# Fitting a nanobody to a DUF3572 protein from Lichenihabitans

A tryptophan near the target's C-terminus is the landmark of this binding site, offering a broad aromatic surface beside a group of helices. The target is a DUF3572 family protein from Lichenihabitans, or possibly one domain of it, and the binder is a nanobody. All structures and effects on binding described here are computed, and none has been tested experimentally.

Target sequence: MTKRPDMRPFATRSTAGPAALRLDAEALAATILTFLAADPDRLGDFLATSGITVDSIRDAAGQPGFATGILTFLASRDDLILELAAQERWRPEDLGTALVRLEGDRGWDGA

Starting nanobody: QVQLQESGGGLVQAGGSLRLSCAASGRTISTYTMGWFRQAPGKEREFVAAIGPTGPWTYDADSVKGRFAISRDNAKNTVYLQMNSLKPEDTAVYYCAARQVTPRGGGLEPIVYWGQGTQVTVSS

Backbone model:
Amino acid sequence: MTKRPDMRPFATRSTAGPAALRLDAEALAATILTFLAADPDRLGDFLATSGITVDSIRDAAGQPGFATGILTFLASRDDLILELAAQERWRPEDLGTALVRLEGDRGWDGA
Amino acid sequence: QVQLQESGGGLVQAGGSLRLSCAASGRTISTYTMGWFRQAPGKEREFVAAIGPTGPWTYDADSVKGRFAISRDNAKNTVYLQMNSLKPEDTAVYYCAARQVTPRGGGLEPIVYWGQGTQVTVSS
């Protein structure tokens, strides 16, 4: 194996493939939010970790840094990485690498 | 809150290897994405590699892919950068960084903690 195109095997659209994941952090964050919101325990964990309340999540979703926050949260949860990858039929390593890359692209120049 | 101290830099001949360490104190880094950056004289700081909080997920800059490997040992609260096949253009001060996201102003903002840097000089 001379190349690592692992982020492509599952992709047919932006929400399904590693190449699409590379190009659209906002779409990945939206997919993750939908995944979290489908289960009250997942959503509760995100809200508790981020300090966002149920009442403010809609407003927070429109703020700068929300996409980065969602990516960062999922990157810290191997269990949820495995579950989301299984749901989307992605390889877990493709999702994990995309999370780390997209965080790097969006937020090492912070405070 | 988090203090980062790099070590392991030095002078090495082209083709050689070094391993950088980044020891964290103040807080455990097990929930942080960790990264290495470098800055050569007269250039902007550039991304080298990052590793997710749980360890298996890494991302390397194209300029070092296949030559450098980031790793972490959360039990020792330490991150490493293994640098192989070093080239003169790898000469730079290398910085460790820790990244977290915290609520701020009704949203989430990244907070990044930086180390003081360690010099790597690759001689031809």
């Amino acid at each position: 194996m001379t190349k690592r195109p692992d982020m492509r095997p599952f992709a047919t659209r932006s929400t399904a493939g590693p190449a699409a994941l590379r190009l659209d952090a906002e779409a990945l964050a939206a997919t993750i939010l939908t995944f979290l919101a489908a289960d009250p325990d997942r959503l509760g964990d995100f809200l508790a970790t981020s300090g966002i309340t149920v009442d403010s999540i809609r407003d927070a979703a429109g703020q700068p840094g929300f996409a980065t926050g969602i990516l960062t949260f999922l990157a810290s949860r191997d269990d949820l990485i495995l579950e989301l990858a299984a749901q989307e039929r992605w390889r877990p390593e493709d999702l994990g690498t995309a999370l780390v890359r997209l965080e790097g692209d969006r937020g090492w120049d912070g405070a | 809150q988090v203090q980062l101290q790099e070590s392991g830099g030095g002078l090495v001949q082209a083709g050689g290897s070094l391993r950088l360490s980044c020891a964290a104190s103040g807080r455990t880094i097990s929930t942080y994405t960790m990264g290495w950056f470098r800055q050569a004289p007269g250039k902007e700081r550039e991304f080298v590699a990052a590793i997710g909080p749980t360890g298996p997920w890494t991302y390397d800059a194209d300029s070092v892919k296949g030559r450098f490997a980031i790793s972490r040992d959360n039990a020792k609260n330490t991150v490493y950068l293994q640098m192989n096949s070093l080239k003169p253009e790898d000469t730079a001060v290398y910085y460790c960084a820790a990244r977290q996201v915290t609520p701020r102003g009704g949203g989430l903002e990244p907070i990044v903690y930086w180390g003081q840097g360690t010099q790597v000089t690759v001689s031809s």

Numbering runs sequentially along each chain rather than following an antibody scheme. Residues belong to the nanobody unless assigned to the target. Each mutant is made from, and compared with, the baseline: the best design so far.

## Arginine in place of Thr33, leucine in place of Pro53, serine in place of Val101

Do these edits weaken binding?

Result: Yes, predicted binding is far weaker. In the baseline, Thr33 (CDR1) hydrogen-bonds to target Glu103 and rests against target Trp108. Pro53 (CDR2) meets target Ala75 and Ser76, while Val101 (CDR3) meets target Gly69 and Thr72. The mutant has no reliable modelled position, and no single edit can be blamed.

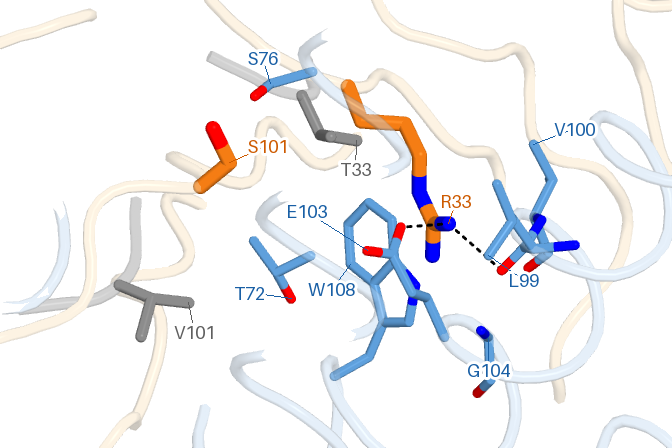
Arginine in place of Thr33 and serine in place of Val101 near target Thr72, Glu103 and Trp108, with old side chains gray, new ones orange and target residues blue. Here and below, any dashes link polar atoms that lie close in one sampled model; a bond that most other predictions lack is treated as absent in the text.

## Arginine in place of Pro53

Is this mutant at least as good as the baseline?

Result: No, it is predicted to fall short. Proline fits compactly against target Ala75 and Ser76, whereas the arginine mutant cannot be placed with confidence. A long, charged side chain may suit this spot poorly.

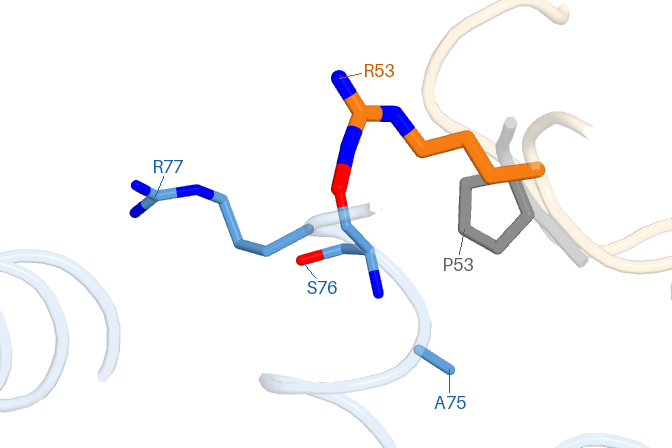
Arginine in place of Pro53, beside target Ala75, Ser76 and Arg77.

## Tyrosine in place of Arg99

Does this edit improve complementarity with the target?

Result: No, modelled binding worsens greatly. Arg99 in CDR3 makes a salt bridge with target Glu103, hydrogen-bonds to target Thr72 and lies against target Gly107 and Trp108. Tyrosine leaves the binding arrangement uncertain, perhaps because a rigid ring cannot follow the path of a flexible polar chain.

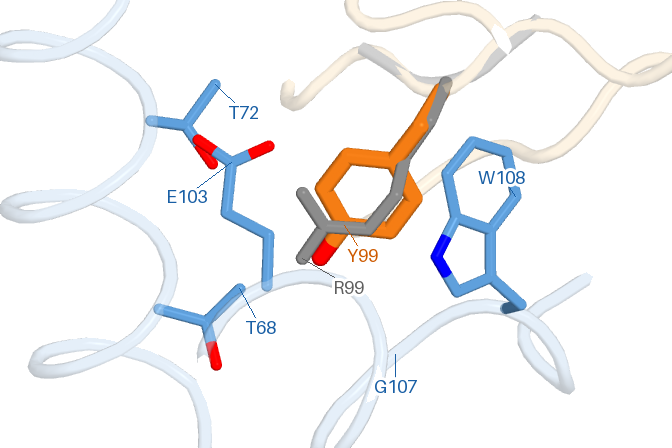
Tyrosine in place of Arg99, overlaid on the baseline near target Thr72, Glu103 and Trp108.

## Phenylalanine in place of Tyr59

How should this mutant rank against the baseline?

Result: About level in predicted binding, so the edit is not kept. Tyr59 in CDR2 lies against target Arg101. Phenylalanine keeps that contact and adds target Val100, while Arg99 loses its hydrogen bond to target Thr72. The hydroxyl appears dispensable.

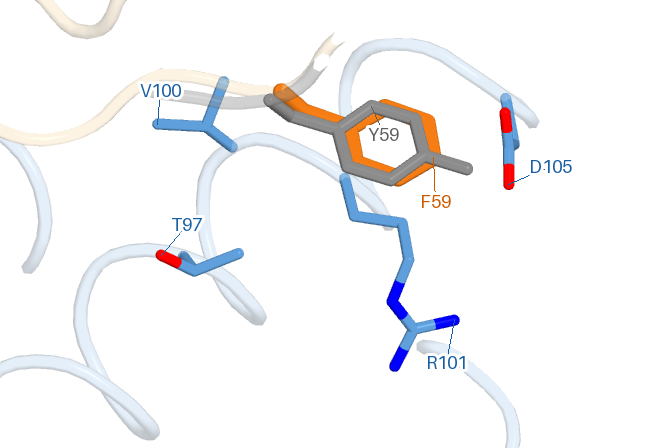
Phenylalanine in place of Tyr59, beside target Val100 and Arg101.

## Glutamine in place of Tyr59

Does this edit weaken binding?

Result: Yes, the prediction is weaker. The ring that rested on target Arg101 is gone, and no dependable complex emerges. Since phenylalanine is tolerated, the flat aromatic face is probably what matters.

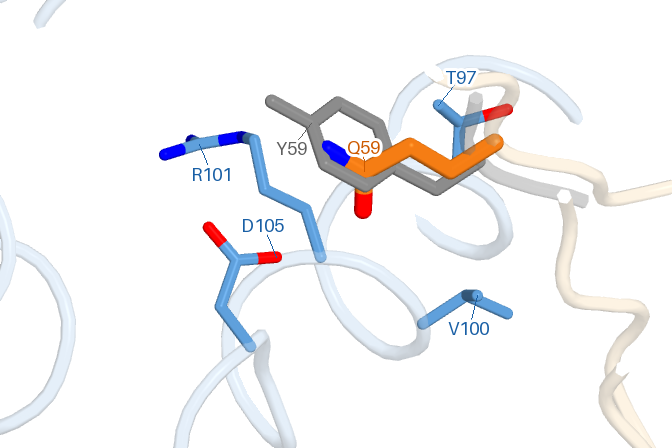
Glutamine in place of Tyr59, near target Thr97, Val100 and Arg101.

## Arginine in place of Tyr59

Does this mutant at least match the baseline?

Result: No, its computed binding is poorer, and its placement is again uncertain. Besides removing the ring, the edit would put a positive charge near target Arg101. Neutral glutamine also loses ground, so repulsion need not be the explanation.

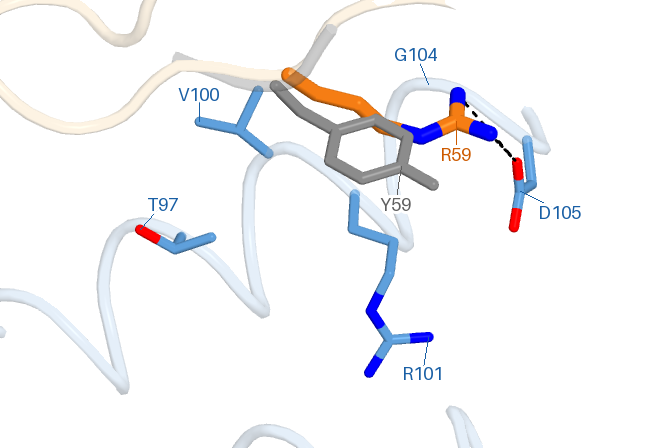
Arginine in place of Tyr59, near target Val100, Arg101 and Asp105.

## Arginine in place of Thr33, leucine in place of Arg99, phenylalanine in place of Gly106

Do these edits make a better fit?

Result: No, binding is predicted to worsen. Thr33 and Arg99 both contact target Glu103 and Trp108 in the baseline, while Gly106 in CDR3 only grazes target Ala60 and Gln63. Leucine cannot replace arginine's polar bonds, but with three edits and no trustworthy pose, the cause is unresolved.

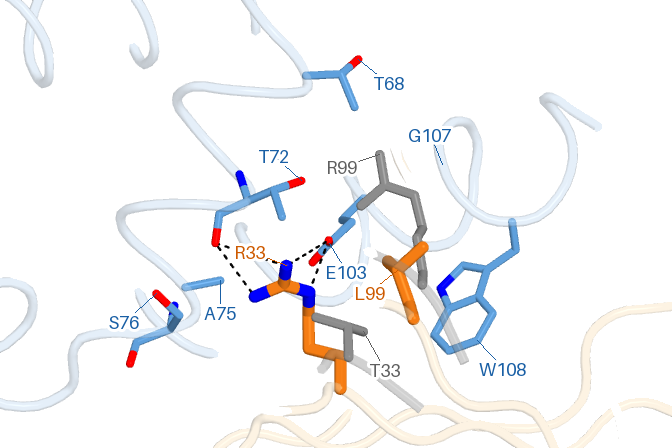
Leucine in place of Arg99 and arginine in place of Thr33, near target Thr72, Glu103 and Trp108.

## Tryptophan in place of Gly52

Where does this mutant rank relative to the baseline?

Result: Far below it in predicted binding. Gly52 in CDR2 just brushes target Val100, and the tryptophan mutant finds no convincing position. A glycine with little contact may still leave no room for a bulky ring.

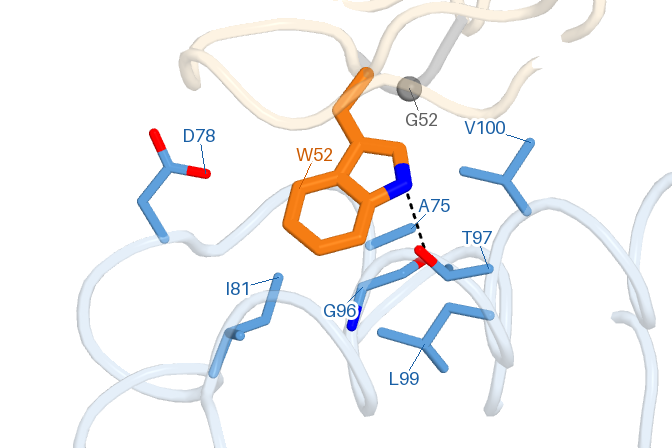
Tryptophan in place of Gly52, near target Ala75, Ile81 and Val100.

## Phenylalanine in place of Met34

Does this edit weaken binding?

Result: No, modelled binding looks essentially unaffected, and the baseline stays. Both side chains at this CDR1 position make only marginal contact with target Trp108, so the ring seems to add nothing.

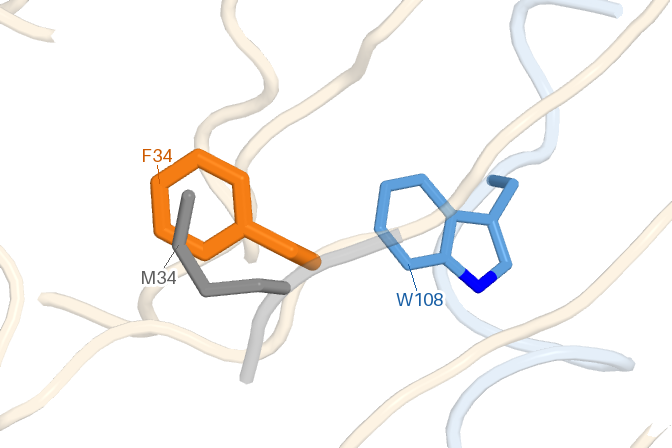
Phenylalanine in place of Met34, with target Trp108.

## Glutamine in place of Arg99

Is this mutant at least the baseline's equal?

Result: Yes, it roughly matches it in the prediction, without replacing it. Glutamine trades the salt bridge with target Glu103 for a hydrogen bond and loses the bond to target Thr72. It still lies against target Gly107 and Trp108, and hydrogen-bonds to the latter's backbone. A flexible hydrogen-bond donor apparently suffices, even without charge.

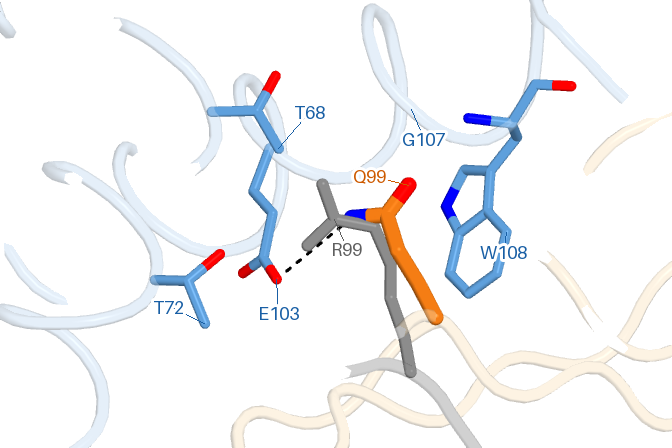
Glutamine in place of Arg99, beside target Glu103, Gly107 and Trp108.

## Valine in place of Pro56

Does this edit improve complementarity?

Result: Yes, predicted binding improves greatly, and this mutant becomes the baseline. Pro56 in CDR2 has no consistent target contact, whereas valine packs against target Asp78 and Leu82. The nanobody shifts: Thr54 gains a backbone hydrogen bond to target Asp78, Trp57 exchanges target Ile81 for Val100, and Thr33 loses its bond to target Glu103. Added nonpolar contact and release from proline's backbone constraint may both contribute.

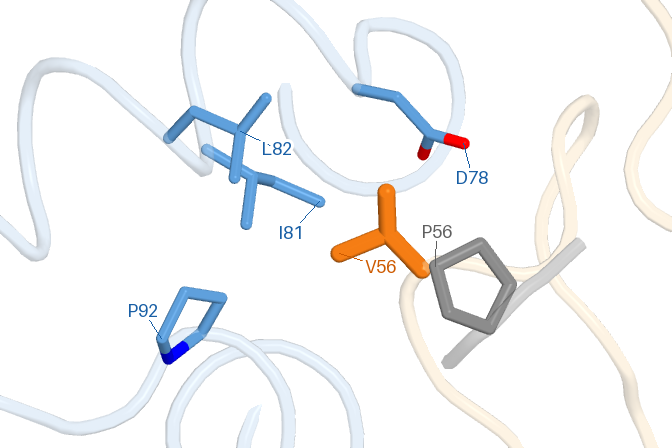
Valine in place of Pro56 near target Asp78 and Leu82, with the earlier nanobody overlaid on the new pose.

## Arginine in place of Pro53, alongside Val56

How does this mutant rank against the new baseline?

Result: Far below it in computed binding. Arginine keeps proline's contact with target Ser76 and adds hydrogen bonds to target Ser76 and Asp78, but brings its charge close to target Arg77. Repulsion or the loss of proline's rigidity may outweigh those bonds, which would also fit the earlier arginine mutant here.

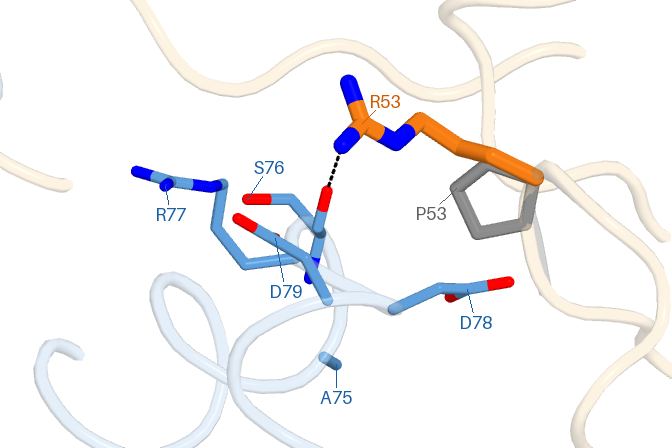
Arginine in place of Pro53, beside target Ser76, Arg77 and Asp78.

## Valine in place of Thr33

Does this edit weaken binding?

Result: No, it strengthens predicted binding and is carried forward. In this baseline, Thr33 touches target Trp108 but no longer bonds to target Glu103. Valine, similar in shape, keeps the tryptophan contact and adds target Ala75 and Ser76. A methyl group probably suits this spot better than a hydroxyl without a target partner.

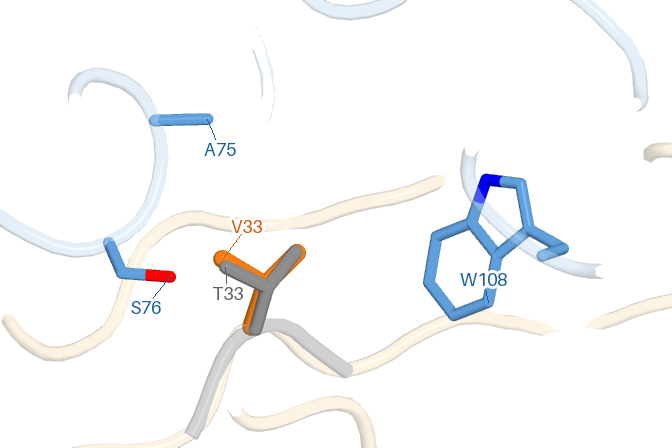
Valine in place of Thr33, beside target Ala75, Ser76 and Trp108.

## Lysine in place of Arg99, glutamate in place of Pro103, isoleucine in place of Val112

Does this mutant at least match the baseline?

Result: Yes, it is predicted to be about equal, so these CDR3 edits are not kept. Lysine preserves the salt bridge with target Glu103 and the hydrogen bond to target Gly107's backbone, but loses contact with target Thr72. Glutamate, like proline, only skims target Ala48 and Thr49. Isoleucine stays against target Trp108 and also reaches target Gly110. Small gains and losses may cancel.

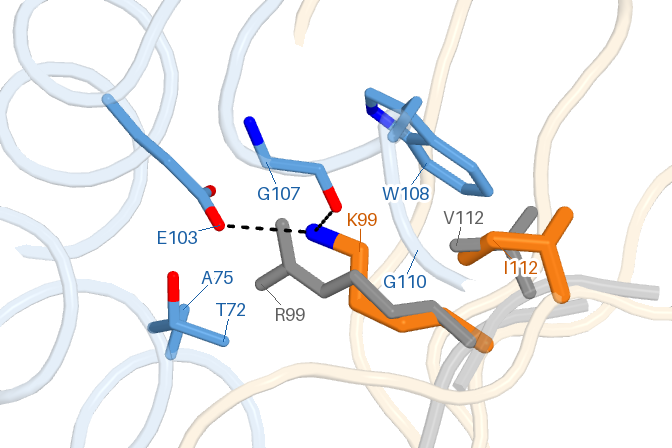
Lysine in place of Arg99 and isoleucine in place of Val112, near target Glu103, Trp108 and Gly110.

## Phenylalanine in place of Tyr59, isoleucine in place of Leu108, valine in place of Pro110

Do these edits improve complementarity?

Result: Yes, modelled binding improves, and all three join the baseline. Phe59 keeps tyrosine's contacts with target Thr97, Val100 and Arg101. In CDR3, Ile108 retains target Ser50 and Gly69 while exchanging target Phe46, Ile52 and Phe66 for Thr49 and Thr72. Val110 forms a backbone-to-backbone hydrogen bond with target Ala111, which proline hardly reaches. Elsewhere, the backbones of Gly55 and Val56 now bond to target Asp78. Phenylalanine alone made little difference earlier, which hints at the CDR3 edits, but neither is isolated.

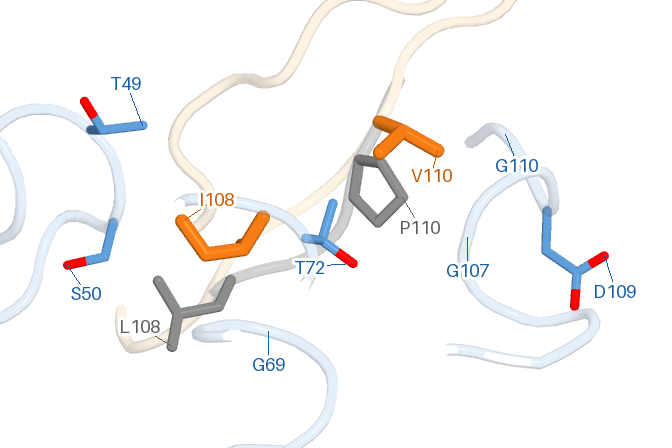
Isoleucine in place of Leu108 and valine in place of Pro110, near target Thr49, Ser50, Thr72 and Gly110.

## Tyrosine in place of Thr31, alanine in place of Gly52, histidine in place of Pro103

How should this mutant rank against the baseline?

Result: Far below it in predicted binding. Tyr31 in CDR1 loses threonine's faint contact with target Ser76, and Ala52, like glycine, remains marginal. His103 leaves proline's partner, target Thr49, to lie against target Ser50 and Gly51, hydrogen-bonding to the latter's backbone. The nanobody shifts, and Thr54 loses its backbone bond to target Asp78, although Trp57 gains a bond to that aspartate. The contacts do not single out a cause.

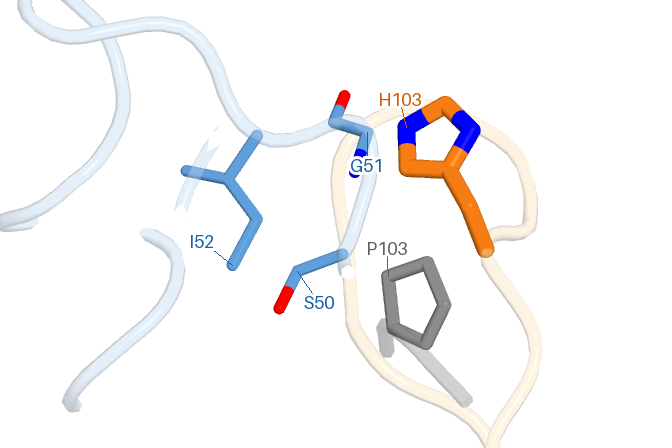
Histidine in place of Pro103 near target Ser50, Gly51 and Ile52, with the earlier nanobody overlaid on the new pose.

## The final design

The best design carries Val33, Val56, Phe59, Ile108 and Val110. Its interface is modelled with confidence, and it is predicted to bind far better than the starting nanobody.

Final sequence: QVQLQESGGGLVQAGGSLRLSCAASGRTISTYVMGWFRQAPGKEREFVAAIGPTGVWTFDADSVKGRFAISRDNAKNTVYLQMNSLKPEDTAVYYCAARQVTPRGGGIEVIVYWGQGTQVTVSS

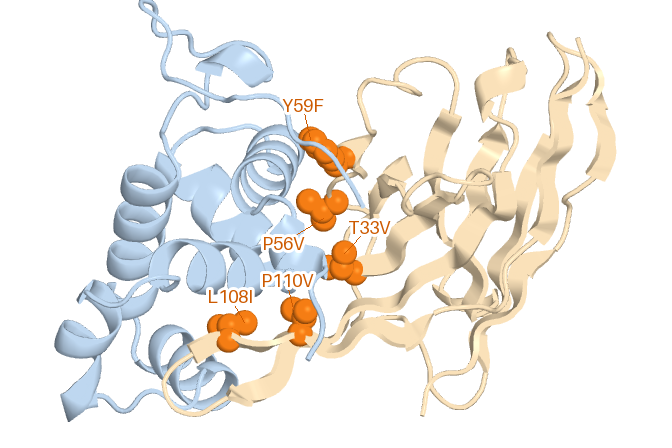
The final complex, with the target pale blue, the nanobody pale orange and side chains that differ from the start as orange spheres.

## What this target wants from a binder

The predictions favor nonpolar packing around target Trp108, supplied by Val33, Phe37, Ala97 and Val112. Position 99 suits a flexible donor to target Glu103: arginine, glutamine or, tested only in combination, lysine.

In CDR2, the models favor valine at 56 against target Leu82, with the backbone of residues 54 to 56 bonding to target Asp78. Trp57 covers target Ala75, Gly96 and Val100, and position 59 needs an aromatic ring against target Arg101. In CDR3, Ile108 meets target Thr49, Ser50, Gly69 and Thr72, while Val110 pairs with the backbone of target Ala111.

The predictions argue against tryptophan at 52, arginine at 53, glutamine or arginine at 59, and tyrosine at 99. Arginine at 33 is also suspect, although it appears only alongside other edits.